User: The target is the YqaJ viral recombinase domain-containing protein from Polyphaga.

Target sequence: MEVYSTGLWLEECGYIGASPDGFVAEDALIEVKCPYKYKSVSLEDALRNDKTYIIYKNEEGDTTVNTKHVYWDQIQGQLHITNKEKCFLVVWTPAECEIVEIPKYEEWEENMDLLKTFYLEKFIPYITNMKA

Starting minibinder: NNKFHRGNFFFNMFMRPIIEAGLSDDEVKDMLSEFVEEFVDSPEERKEIYDALDKGDFALALWLFLRSLIRQ

The predicted pose of the binder on its target:
């Protein structure tokens, strides 16, 4: 099995969408995704027919962010941890590219408290006791 | 190279302790399964997490669990 195709995709995505530190300007992150499942189809058609990815096309043809996708929460967490205001998400295929801006959702910050509590009260104690 | 490491702060927060503690794949699966049973009520969300665990994609399984935790 070659991770090869994902390797080329990862190398290509990393080069195109990244600064040395993964930051753009002073207020933004950049994240590049090269969805392998869409490599052989029109990106516009894929995003119109599949509403479950991080981005999709609504009925008016506008690119919309799916806030139920795990990538959205990952991006929000990164924005709050790095204290950046937005992320430019680039969804890239060899033939097409979609770029969306995902702003920091201020109310997502309360999830940091929840995650810290789980980390300290359940996660770390479990790992510590598992080795007992 | 560095952008993947920096862009995965959630990954580093939770995955690093697992790696540093030297947990085996079975130990990670047991841990996440116990957390799923304790904290996740949605059958659909449980299925997503268990499917990721069955594929051995522990990073995805962890992220799906955390999403369920913060969105309850």

All structures and outcomes here are computed predictions, not measurements.

Categorise the binder mutation R to H at position 67: affinity-enhancing, affinity-reducing, or affinity-neutral.

Advisor: Affinity-enhancing, by prediction. In the binder's helix 4, R67 hydrogen bonds to the backbone of target K68 and rests against D73. H67 instead hydrogen bonds to target D73 and lies against both it and V70, in a shifted pose. The compact ring may suit this partly polar spot. This design becomes the parent sequence.

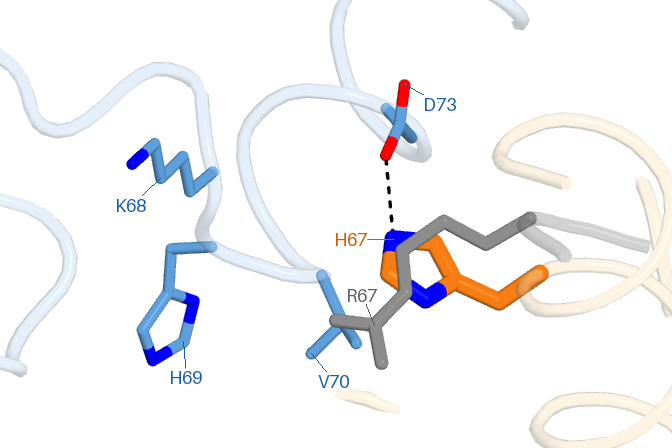
R to H at position 67, with the old side chain gray, the new one orange, and target K68, H69, V70 and D73 blue. Here and below, any dashes link polar atoms that lie close in one sampled model; the text counts only contacts that most of the models share.

User: Is binding gained or reduced with I to N at position 70?

Advisor: Predicted binding is greatly reduced. I70, in helix 4, nestles against target D73, W108, N111 and L115. The mutant cannot be placed reliably, but a polar amide plausibly suits this largely hydrophobic patch poorly.

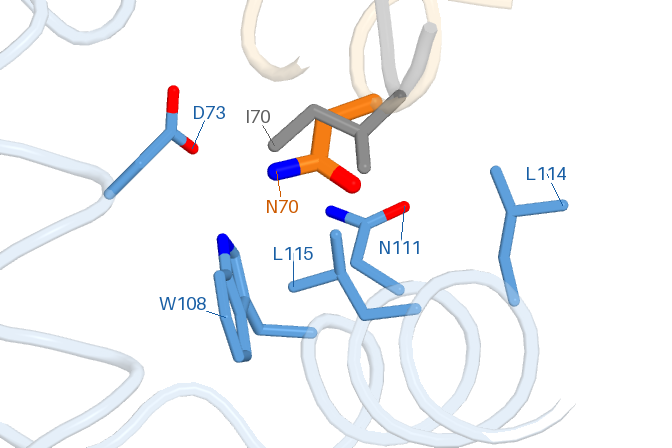
I to N at position 70, with target D73, W108, N111 and L115.

User: Would you keep or drop a design with F to A at position 4, N to S at position 8 and R to A at position 71?

Advisor: Drop it; modelled binding suffers. In the binder's opening loop, A4 loses light contacts and S8 trades target Q74 for a hydrogen bond to the D21 backbone. Removing binder R71 costs a salt bridge to target D73 and a hydrogen bond to the T67 backbone, a plausible cause that is not tested alone.

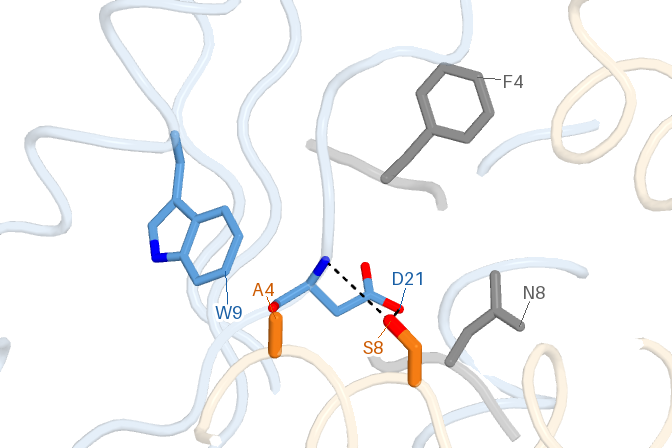
F to A at position 4 and N to S at position 8, with the old binder overlaid on the new pose and target W9 and D21 shown.

User: True or false: R to H at position 6, F to L at position 10 and F to Y at position 14 would boost affinity.

Advisor: False; predicted affinity stays level, so the parent sequence stands. Binder H6 exchanges a salt bridge with target D21 for a hydrogen bond to Q74. In helix 1, L10 still meets target L115, while Y14 adds hydrogen bonds to the backbone of target L115 and Y119. The shifted pose loses contacts with target K122, so gains and losses may cancel.

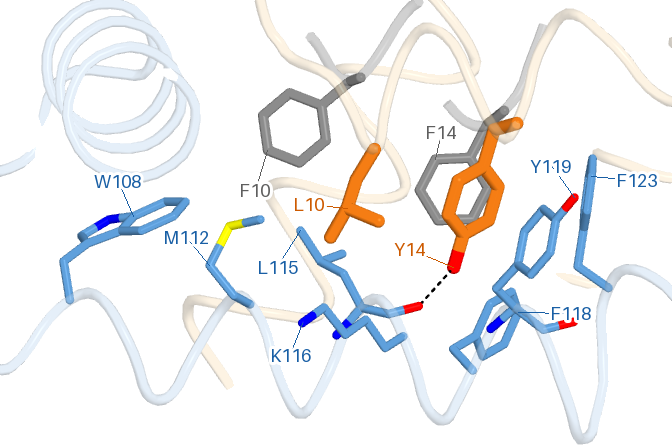
F to Y at position 14 and F to L at position 10, with target L115, F118, Y119 and F123.

User: Evaluate R to H at position 6, G to S at position 7 and F to T at position 11 against the parent sequence.

Advisor: This design probably matches the parent sequence and is not adopted. Binder H6 loses the salt bridge to target D21, suggesting that it is dispensable. Binder position 7 only grazes the target either way, and position 11 has no stable contact before or after.

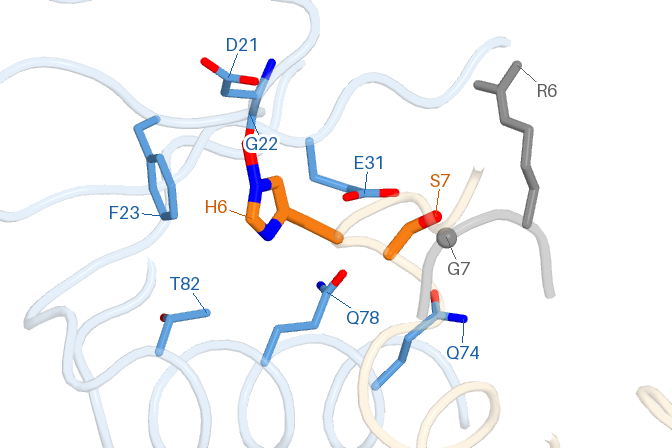
R to H at position 6 and G to S at position 7, with the old binder overlaid on the new pose and target D21, Q74 and Q78 shown.

User: Categorise M to T at position 13, I to W at position 70 and Q to V at position 72.

Advisor: Affinity-reducing, in the prediction. Binder T13 adds hydrogen bonds to target G17 and Y119, while the terminal V72 loses a faint contact. Binder W70 hydrogen bonds to the backbone of target N111 but meets L114 instead of L115. The pose moves and binder F10 and P17 lose packing, perhaps because tryptophan is too bulky, though no mutation is isolated.

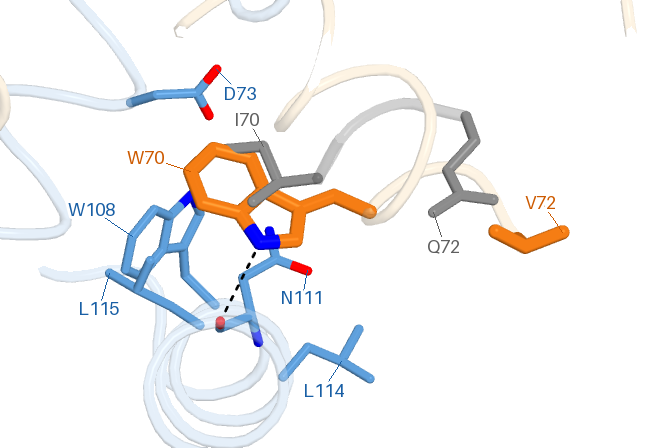
I to W at position 70 and Q to V at position 72, with target W108, N111, L114 and L115.

User: Is binding gained or reduced with F to L at position 14, E to K at position 27 and F to M at position 65?

Advisor: Reduced, as modelled. Binder L14 retains target Y119 and F123 but no longer reaches F118. In helix 2, K27 reverses a charge and loses the salt bridge to target K131. In helix 4, M65 preserves contact with target F118. Either loss could contribute.

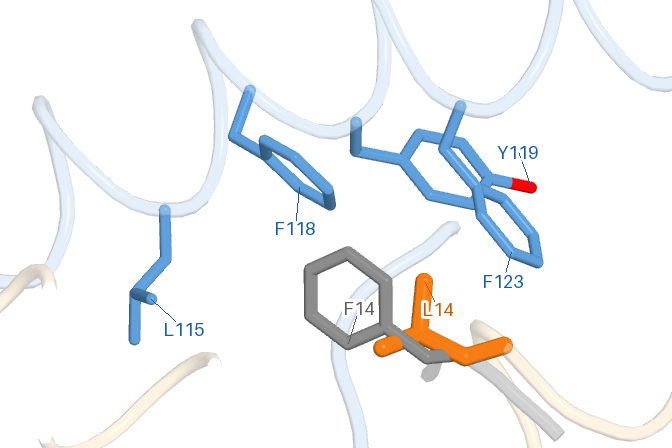
F to L at position 14, with target L115, F118, Y119 and F123.

User: Would you keep or drop G to A at position 7, G to I at position 22 and F to Y at position 39?

Advisor: Either way; expected binding hardly shifts, and the parent sequence stays. In the binder's loops, A7 loses only glancing contacts and I22 gains a backbone hydrogen bond to target K131. Y39, in helix 2, lies against target F118 and K122 as phenylalanine does, which fits a conservative exchange.

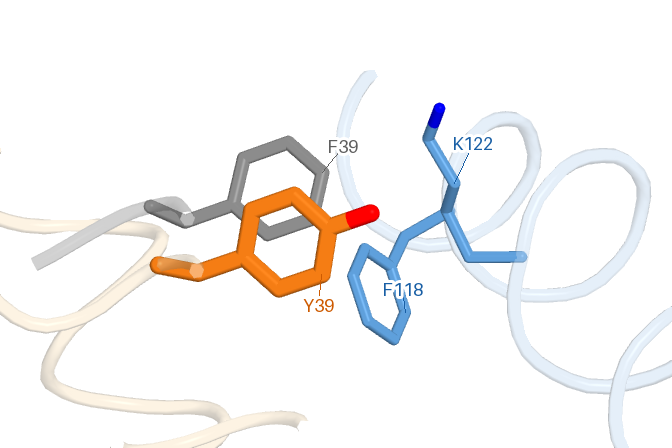
F to Y at position 39, with target F118 and K122.

User: True or false: F to L at position 10 alone would boost affinity.

Advisor: False; computed affinity stays level, and the mutation is left behind. Binder F10 sits against target L115, which the smaller leucine only brushes. The ring seems unnecessary when another hydrophobic side chain replaces it.

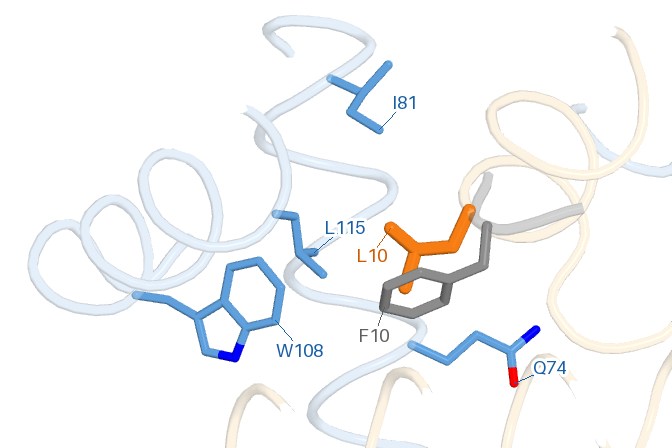
F to L at position 10, with target Q74, I81, W108 and L115.

User: Evaluate F to Q at position 10, I to V at position 18 and L to N at position 69.

Advisor: It is predicted to fall far below the parent sequence. There, binder F10 meets target L115, I18 meets target F123, and L69 meets target L114 and F118. No dependable pose emerges for the mutant. Making two hydrophobic contacts polar while shortening another probably removes too much packing.

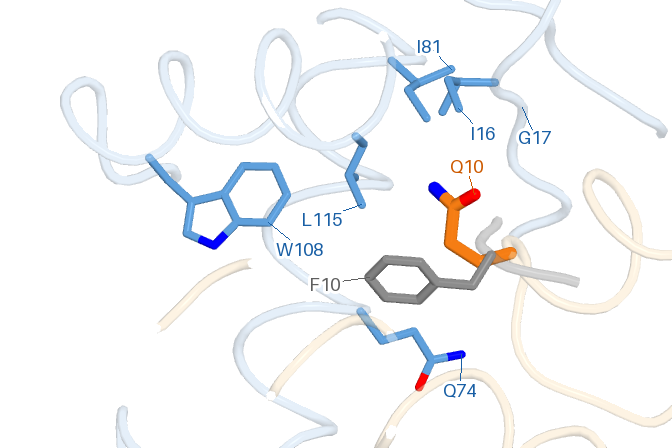
F to Q at position 10, with target Q74, I81, W108 and L115.

User: Categorise I to M at position 18, F to Y at position 39 and W to T at position 63.

Advisor: Affinity-enhancing, as computed, and this becomes the parent sequence. Binder M18 retains target F123, and Y39 retains target F118 and K122. In helix 4, W63 covers target V70, D73 and Q74, a patch that T63 only skims. Elsewhere, binder F4, G7 and F9 gain contacts while others lose them. The smaller threonine may make room, but the contacts do not clearly explain the gain.

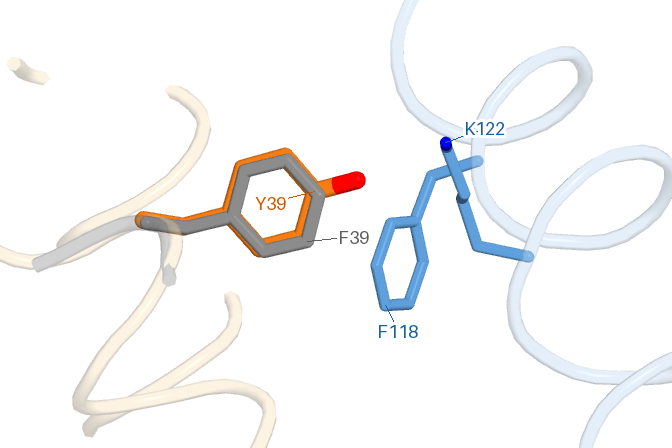
F to Y at position 39, with target F118 and K122.

User: Is binding gained or reduced with F to H at position 14?

Advisor: Reduced, the prediction says. Binder F14 sits among target F118, Y119 and F123, whereas H14 makes only slight contact with target L8, L10, Y15 and Y119. Histidine's smaller, more polar ring appears a poor partner for the aromatic cluster.

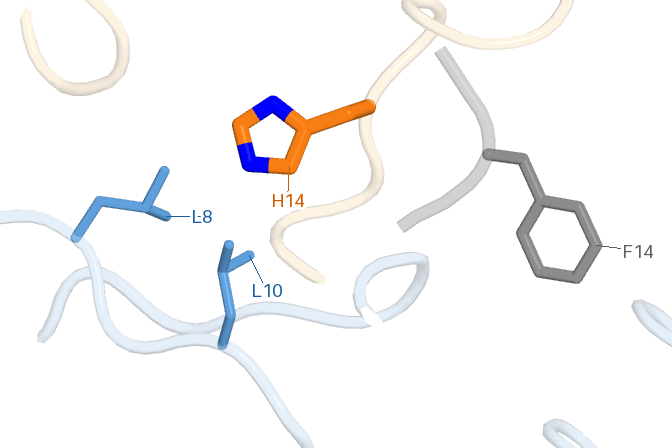
F to H at position 14, with the old binder overlaid on the new pose and target L8 and L10 shown.

User: Would you keep or drop L to Q at position 23, F to G at position 35 and L to K at position 69?

Advisor: Drop it; predicted binding suffers badly. The binder's loop residue L23 touches target I127, M130 and K131. F35, in helix 2, spans target F118, K122, F123 and Y126, and binder L69 covers target L114 and F118. The mutant's placement is uncertain, but each mutation removes hydrophobic surface, and glycine may also loosen the helix.

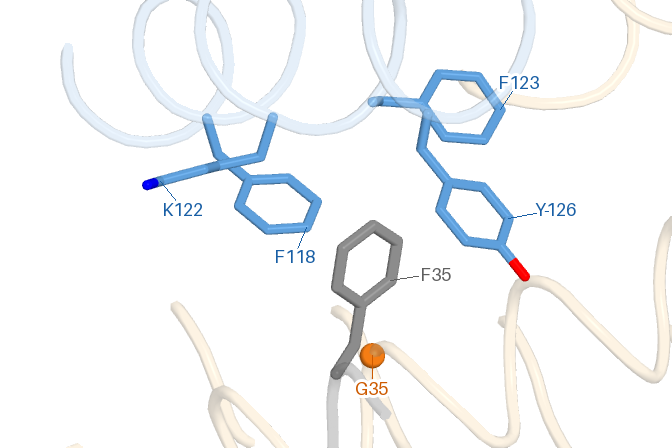
F to G at position 35, with target F118, K122, F123 and Y126.

User: True or false: F to V at position 14, A to L at position 21 and F to D at position 65 would boost affinity.

Advisor: False; modelled affinity drops sharply. Binder V14 reaches only F123 in the target's aromatic cluster, and binder D65 also loses target F118. L21, in helix 1, settles against target I127, apparently too little to offset removing both rings and placing a charge near a hydrophobic surface.

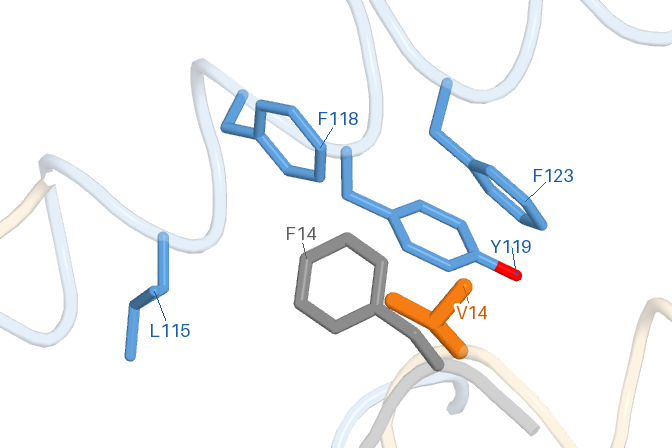
F to V at position 14, with target L115, F118, Y119 and F123.

User: Evaluate F to Y at position 14, E to Q at position 27 and E to D at position 34.

Advisor: It probably outperforms the parent sequence, and so replaces it. Binder Y14 preserves the aromatic packing and adds hydrogen bonds to the backbone of target L115 and Y119. Binder Q27 keeps target M130 but loses the K131 salt bridge, while D34, in helix 2, maintains the hydrogen bond to target Y126. The tyrosine hydroxyl may help, but the same mutation appears in an earlier neutral design, so its context may matter.

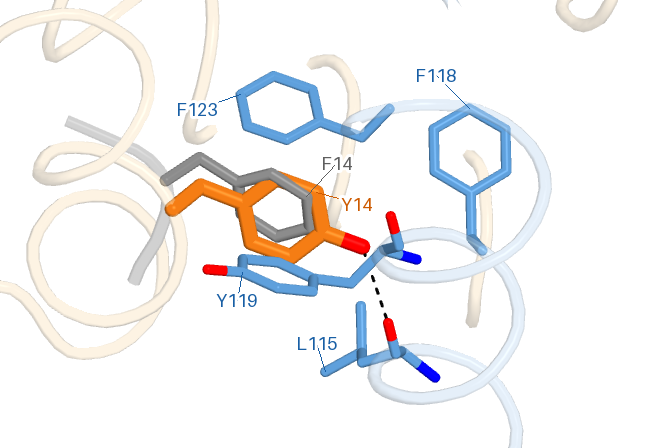
F to Y at position 14, with target L115, F118, Y119 and F123.

User: Categorise F to M at position 4, P to F at position 17 and I to K at position 70.

Advisor: Strongly affinity-reducing, by prediction. Binder position 4 has no lasting contact either way. F17, in helix 1, trades target Y119 for I127. Binder K70 forms a salt bridge with target D73 but loses W108 and L115 as the pose shifts. Pairing charges seems unable to replace that hydrophobic fit, although position 17 may share the blame.

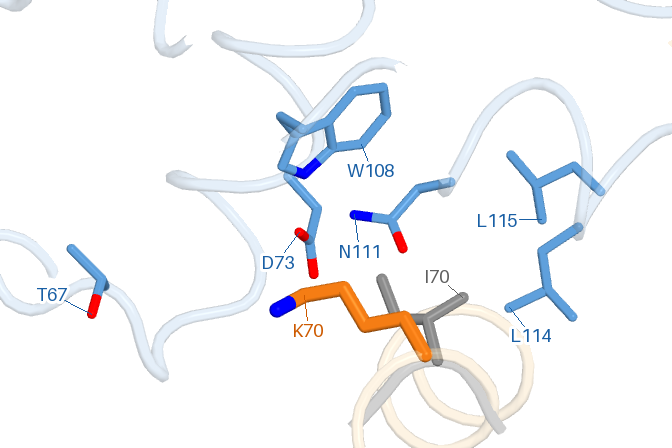
I to K at position 70, with target D73, W108, N111 and L115.

User: Is binding gained or reduced with R to H at position 6, Y to F at position 14 and F to L at position 35?

Advisor: Expected binding is reduced. Binder H6 lets go of target E31 and K33, and binder F14 lacks the hydroxyl that bonds to the target backbone. Binder L35 keeps target F118 but loses F123 and Y126. Any of these losses could matter.

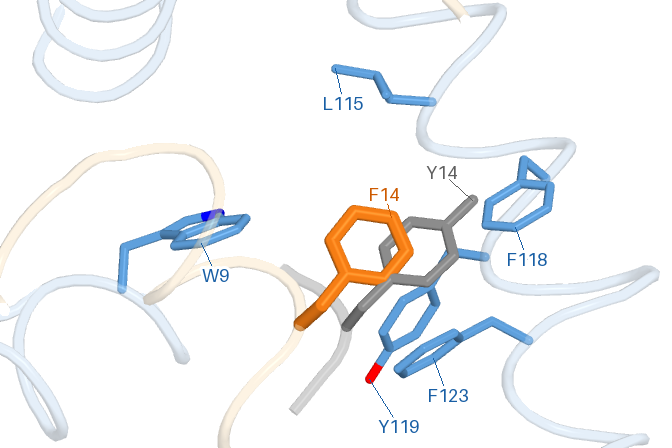
Y to F at position 14, with target L115, F118, Y119 and F123.

User: Which design is best overall?

Advisor: The current parent sequence, which is predicted to bind far better than the start, with a confidently modelled interface. It carries Y14, M18, Q27, D34, Y39, T63 and H67.

Final sequence: NNKFHRGNFFFNMYMRPMIEAGLSDDQVKDMLSDFVEEYVDSPEERKEIYDALDKGDFALALTLFLHSLIRQ

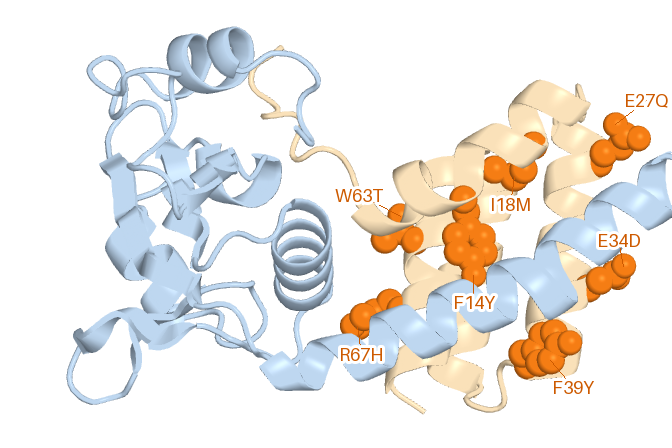
The final complex, with the target pale blue, the binder pale orange and side chains that differ from the start as orange spheres.

User: What does this target want from a binder?

Advisor: The predictions favor hydrophobic and aromatic side chains around target L115, F118, Y119, F123 and Y126. On the binder, that means a large ring at position 14, possibly best as tyrosine, supported by F35, F65 and L69, though those three are only mutated in combinations. Position 70 favors isoleucine against target W108 and L115. Beside it, target D73 suits polar partners: a hydrogen bond from binder H67 and probably the salt bridge from R71.

Binder position 7 tolerates small residues, position 10 accepts leucine, and position 39 takes phenylalanine or tyrosine. The predictions disfavor shrinking the rings at binder positions 14 and 35, adding bulk at 70, and above all placing polar or charged side chains at the hydrophobic positions 65, 69 and 70.